The target is the phosphocarrier protein HPr from a Clostridia bacterium, a small protein of the kind that relays phosphoryl groups in bacterial sugar uptake. The site lies mainly on its strands (I3, Q5, S32, L34, E36, D40, V41, N43, N62, I64 and E66), with M1 and D39 in loops.

Target sequence: MIIRQLKIVNEAGLHARPAAMFVNLASKFKSSILVEKGDDVYNAKSLISILSSKIVKGDIINLIIEGEDEELAEKALTSLIENML

The binder is a 121-residue nanobody, numbered sequentially rather than by an antibody scheme. All structures and binding changes described here are computed predictions, not experimental observations.

Starting design: QVQLQESGGGLVQAGGSLRLSCAASRSRTVFLRVNWYRQPPGMQRELVATIRLSGSTDYADSVKGRFTISRDRARNTVYLQMNSLKPEDTGVYYCNARIVSFDSQPSEDYWGQGTQVTVSS

In silico complex, binder last:
Amino acid sequence: MIIRQLKIVNEAGLHARPAAMFVNLASKFKSSILVEKGDDVYNAKSLISILSSKIVKGDIINLIIEGEDEELAEKALTSLIENML
Amino acid sequence: QVQLQESGGGLVQAGGSLRLSCAASRSRTVFLRVNWYRQPPGMQRELVATIRLSGSTDYADSVKGRFTISRDRARNTVYLQMNSLKPEDTGVYYCNARIVSFDSQPSEDYWGQGTQVTVSS
């Protein structure tokens, strides 16, 4: 199990296209992937769940990842959040 | 069937130390938020310390500088280190936690049964 804390730096947060990109990437992994914000959790593989989180620029989130490909998932999602949104 | 179990309570002289532990019964769980509460004899239960998944902590003014809340993710355990104990710290200490399970169980709040701390003068 991996827990990775990240700060959201992109202007749109996890809304619209960034949310779709994040969910699409998360869905490629076999691991269970949750996003934690403010004591609530959201399913990283559900676009509706991620949109309901209302994650914006400046928010601190935790990725909670467990499964056989958890290390690959963590690296890919961290890279997406930090470099490509 | 997630259960919280407190441990580490006991009798200690003033100025001494105790370390309380709060553990979940299942290893596939994550503590999102953990609170320590205490109930002094004949008084209301009061919040003592909080730790969040982010690592942020908060303390009651009465314990700042003496108590430290921490997390050991390898053991899936949260600790309350209590130093420089005073008779006023006497009470039943409760662990309260918001926990998520990867078995698609929604996050829920749980309470432990409590552990007695008695500080003699």

Initially, the binder's CDR1 places V30 against target M1 and I64 and L32 against V41, while its R28 and R33 form salt bridges with E66 and D39. Binder L53 in CDR2 meets I3, E36, N62 and I64, and framework R73 also touches I3. In CDR3, R98 hydrogen-bonds to the backbone of target D39, V100 contacts L34 and V41, and F102 covers M1, S32, L34, I64 and E66. All substitutions are in the binder, and each variant is built on and compared with the best design so far.

F102N is predicted to leave the hold on the target far looser than in the starting design. The CDR3 phenylalanine spans a largely nonpolar patch around target M1, L34 and I64, and with asparagine the binder cannot be placed reliably. A small polar amide is probably a poor cover for this surface.

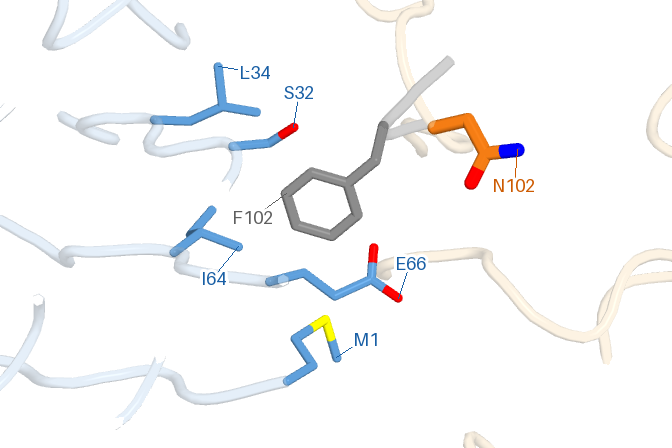
F102N laid onto the earlier design's pose, with the old side chain gray, the new one orange and target M1, S32, L34, I64 and E66 blue. Only one of the repeated predictions is pictured each time, with dashes for its possible hydrogen bonds; the text goes by what most predictions agree on, which may be fewer bonds.

L32F+L53I is classed as strongly affinity-reducing in the prediction. The original leucines contact target V41 from CDR1 and I3, E36, N62 and I64 from CDR2, but the variant has no dependable docking position. Both replacements stay hydrophobic, so shape may be the problem, although their effects cannot be separated.

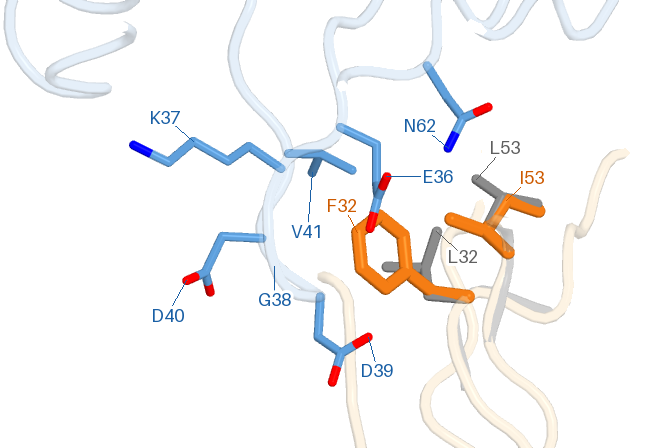
L32F+L53I laid onto the earlier design's pose, near target E36, D39, V41 and N62.

V100A+S107A in CDR3 produces tighter predicted binding and becomes the best design so far. A100 keeps the valine's contact with target V41 but gives up L34, and A107 grazes D39, where serine had no stable contact. Binder R28 also gains a hydrogen bond to target S32. Smaller side chains may let the loop settle more comfortably, but neither substitution can be credited alone.

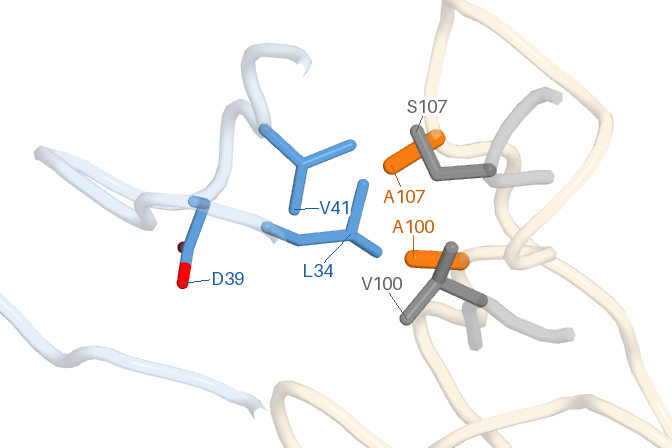
V100A+S107A beside target L34, D39 and V41.

For L32H, the computed result is much poorer binding. Leucine rests against target V41, whereas the histidine variant yields no reliable complex. A flat, polar ring plausibly fits less well against the valine's methyl groups.

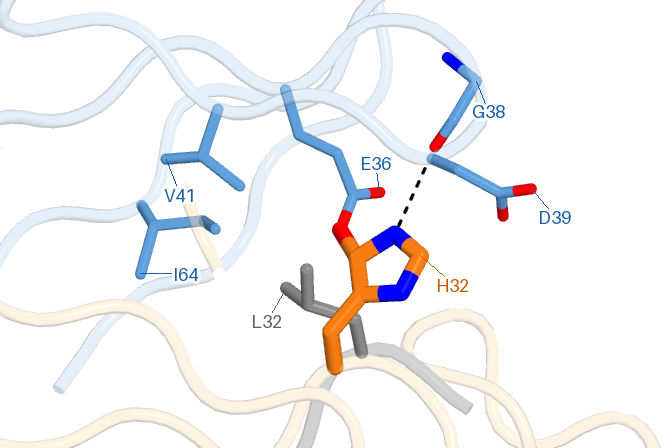
L32H with target E36, G38, D39, V41 and I64.

If V30M+L32F is made, binding is likely to be far poorer. These CDR1 positions originally meet target M1 and I64, and V41, respectively, and the variant's placement is uncertain. L32F is shared with the earlier unfavorable pair, which casts suspicion on it without isolating its effect.

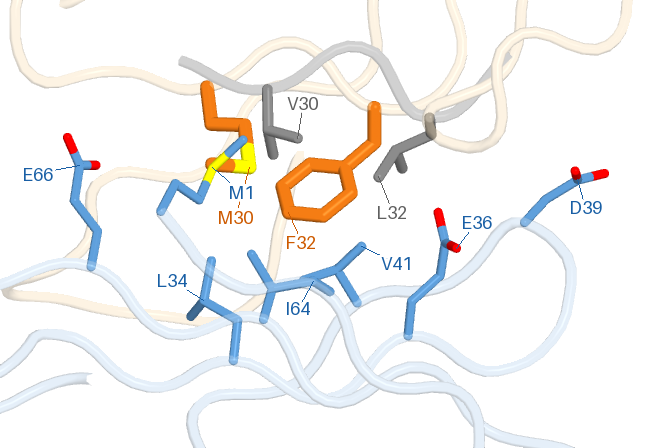
V30M+L32F near target M1, L34, E36, V41 and I64.

P106E leaves the modelled hold tighter and is carried forward. The CDR3 proline has no lasting target contact, and glutamate only brushes V41. The gains lie elsewhere: binder Q105 now reaches target L34 and N43, and binder L32 reaches E36. Removing proline's backbone constraint may allow the loop to rearrange, and no new salt bridge points to a role for the charge.

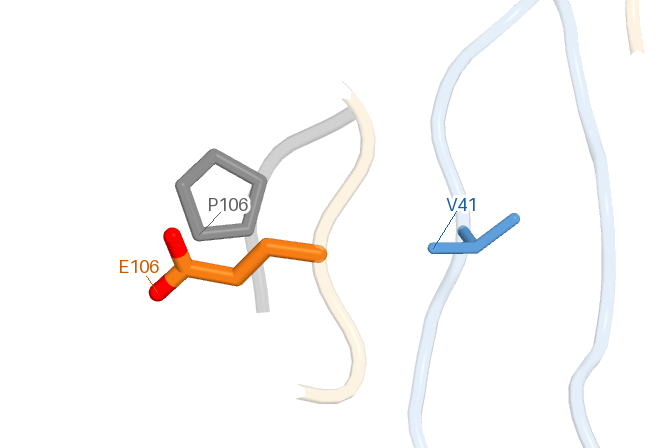
P106E beside target V41.

S54L is classed as affinity-enhancing in the prediction and joins the best design so far. Serine at this CDR2 position only skims target Q5, whereas leucine lies against both Q5 and I3. The larger nonpolar side chain probably buries surface that serine leaves exposed.

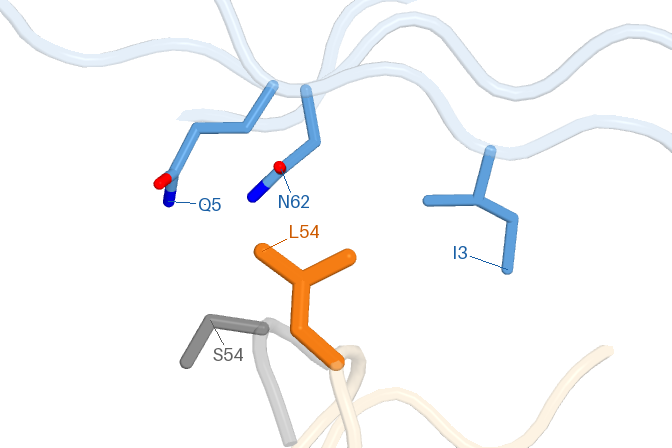
S54L with target I3, Q5 and N62.

T29P produces about equivalent predicted binding and is not retained. Neither threonine nor proline at this CDR1 position engages the target consistently. Binder R28 gains a salt bridge with target E66 and binder R73 a contact with M1, but these bring no clear advantage.

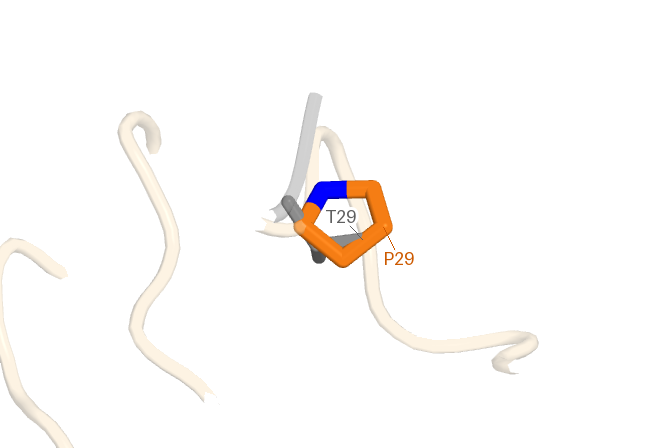
T29P, with no target residue close enough to be drawn.

For L54I, computed binding is essentially unaffected, and leucine stays. Isoleucine keeps the contact with target Q5 but loses I3. The I3 contact therefore seems dispensable when an aliphatic side chain of this size still covers Q5.

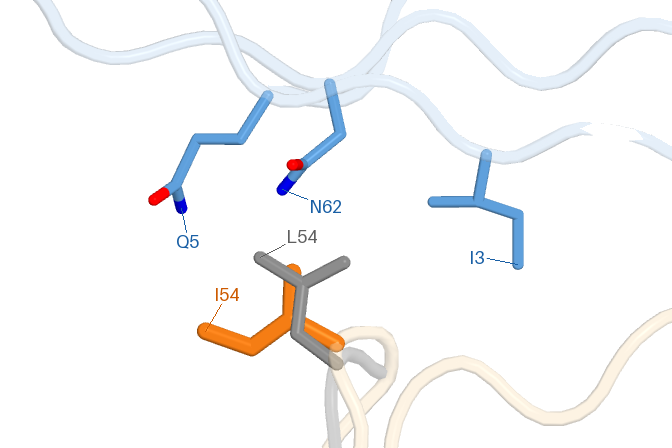
L54I with target I3, Q5 and N62.

If F102R is made, binding is expected to be far poorer. Arginine still touches target S32 and forms a salt bridge with E66, but it abandons M1, L34 and I64, and binder R28 loses its hydrogen bond to S32. The new charge pair apparently cannot compensate for uncovering the nonpolar patch.

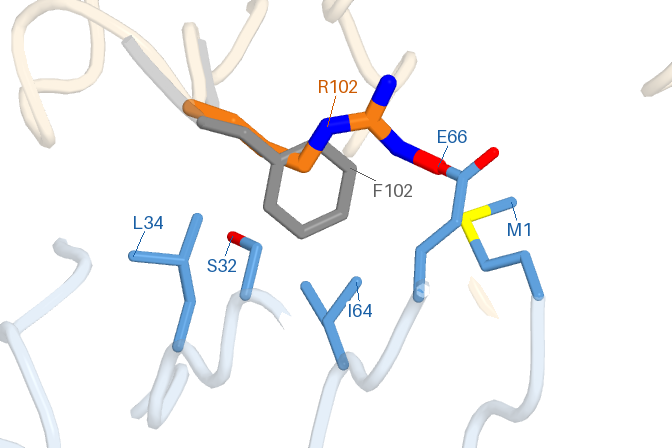
F102R with target M1, S32, L34, I64 and E66.

F102L leaves the predicted hold about as it was and is not adopted. Leucine retains target S32, L34 and E66 while losing M1 and I64, and binder L53 also parts from I64. This suggests that nonpolar character matters more here than an aromatic ring or its full reach.

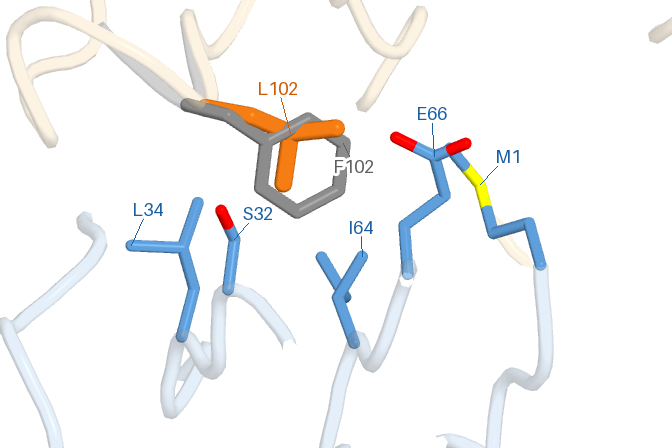
F102L with target M1, S32, L34, I64 and E66.

R33Y+L54F is classed as affinity-reducing in the prediction. In CDR1, tyrosine touches target D39 but cannot reproduce arginine's salt bridge, while F54 keeps Q5 and loses I3. Since L54I loses I3 without evident cost, the missing salt bridge is a plausible cause, though the ring at position 54 may also contribute.

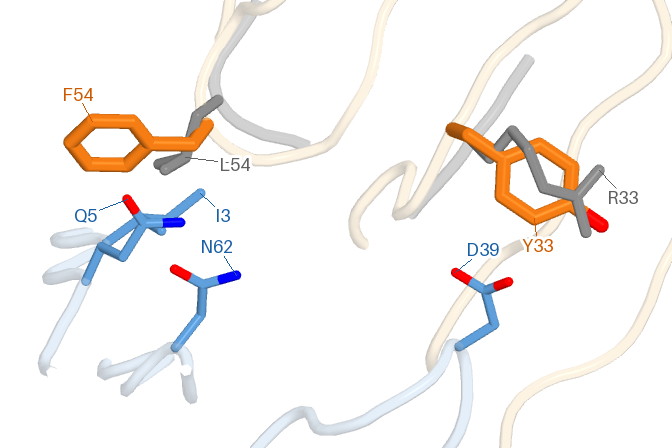
R33Y+L54F with target I3, Q5, D39 and N62.

L54R+F102T produces looser predicted binding. R54 only grazes target Q5, I60 and N62, in place of leucine's firmer contact with I3 and Q5. T102 hydrogen-bonds to E66 and, through backbone, to S32, but leaves M1, L34 and I64. Elsewhere, binder R28 trades its S32 hydrogen bond for an E66 salt bridge, V30 gains target I3, and L53 and Q105 lose I64 and N43. Reduced nonpolar coverage probably outweighs the polar gains, with each substitution's share unknown.

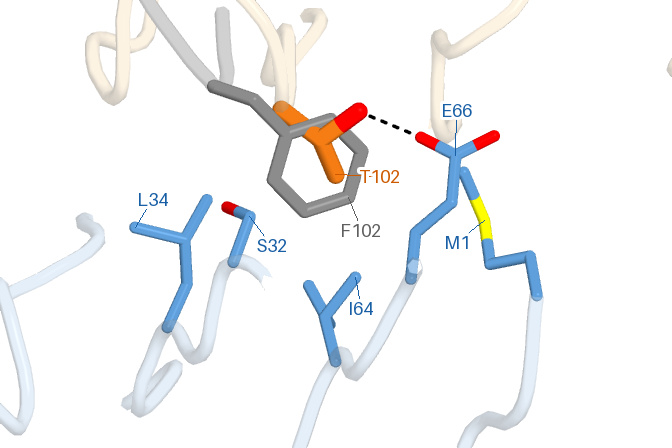
F102T with target M1, S32, L34, I64 and E66.

For F102Y, the computed result is much poorer binding. Tyrosine keeps target S32, L34, I64 and E66 but loses M1, which binder R73 picks up, and binder L53 loses E36. These modest shifts do not explain so large a drop. The added hydroxyl may be costly to bury or may crowd the site, consistent with the tolerance for nonpolar leucine.

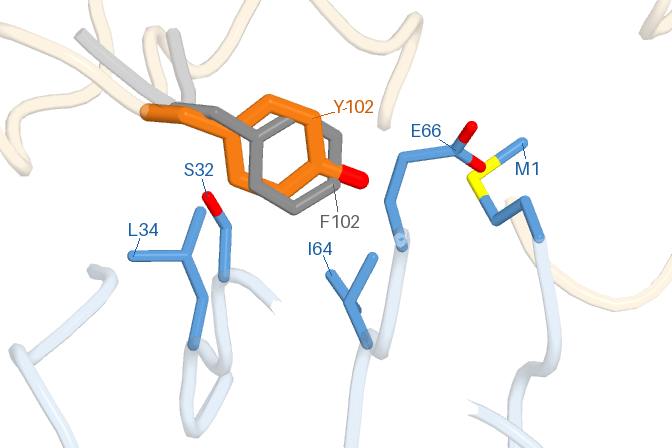
F102Y with target M1, S32, L34, I64 and E66.

If L32P is made, binding is likely to be far poorer. Leucine by now lies against target E36, D39 and V41, whereas proline makes only glancing contact with E36 and V41. Binder A107 gains V41, apparently without making up the loss. Proline has less reach and may also distort CDR1.

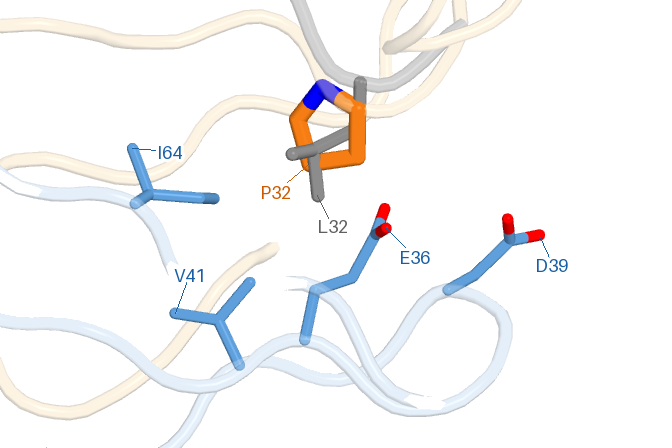
L32P with target E36, D39, V41 and I64.

V30F leaves the modelled hold roughly unchanged and is not kept. Phenylalanine preserves the valine's contacts with target M1 and I64 and adds L34, while binder L32 loses E36. The position seems to have room for a larger hydrophobic group without rewarding it.

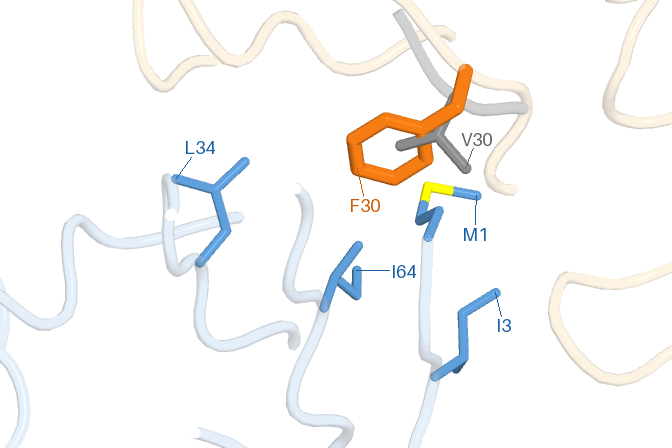
V30F with target M1, I3, L34 and I64.

A100F is classed as strongly affinity-reducing in the prediction. The ring contacts target L34 instead of V41, and CDR1 shifts: binder V30 loses I64, L32 loses E36, and R28 exchanges its hydrogen bond to target S32 for a salt bridge with E66. Binder L54 gains N62. The bulky side chain probably forces a poorer overall fit at a position that accommodates alanine or valine.

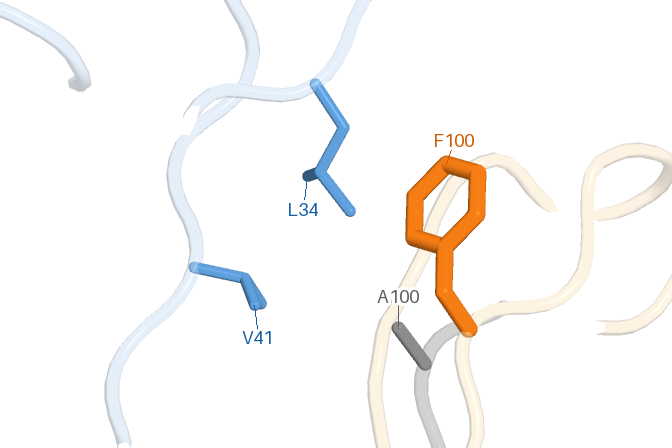
A100F with target L34 and V41.

The best design overall carries S54L+V100A+P106E+S107A. It is predicted to bind far better than the starting design, and its interface is modelled with confidence.

Final design: QVQLQESGGGLVQAGGSLRLSCAASRSRTVFLRVNWYRQPPGMQRELVATIRLLGSTDYADSVKGRFTISRDRARNTVYLQMNSLKPEDTGVYYCNARIASFDSQEAEDYWGQGTQVTVSS

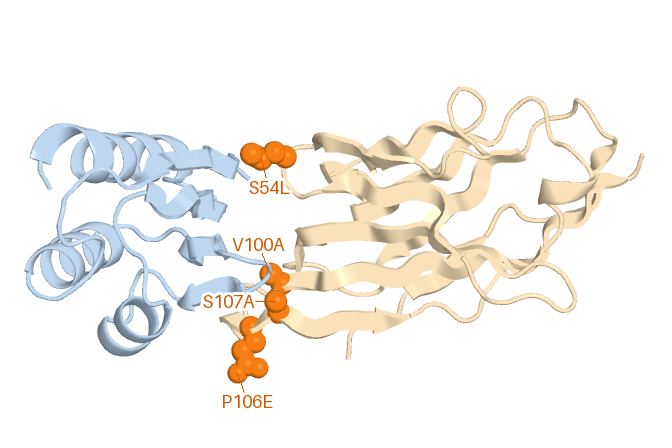
The final complex, with the target pale blue, the binder pale orange and side chains that differ from the start as orange spheres.

The predictions favor a binder that covers the exposed hydrophobic residues of the target's strands with nonpolar side chains of suitable size. Binder position 102 calls for phenylalanine or leucine over the patch around target L34, and position 30 accepts valine or phenylalanine at M1 and I64. Leucine is preferred at binder position 32, against E36, D39 and V41, and leucine or isoleucine at 54, against Q5. Binder L53 spans I3, E36, N62 and I64, although it is never varied alone. In CDR3, the favored arrangement has a small residue at 100 over target V41, together with A107, and glutamate rather than proline at 106, with Q105 reaching L34 and N43.

Polar contacts complete the modelled interface: binder R33 pairs with target D39, R98 binds the D39 backbone and pairs with D40, and R28 hydrogen-bonds to S32. The predictions argue against polar or charged groups at binder position 102, even tyrosine's hydroxyl, against histidine or proline at 32, and against a bulky ring at 100. Phenylalanine at 32 and loss of the R33 charge also look unfavorable, but that evidence comes only from paired substitutions.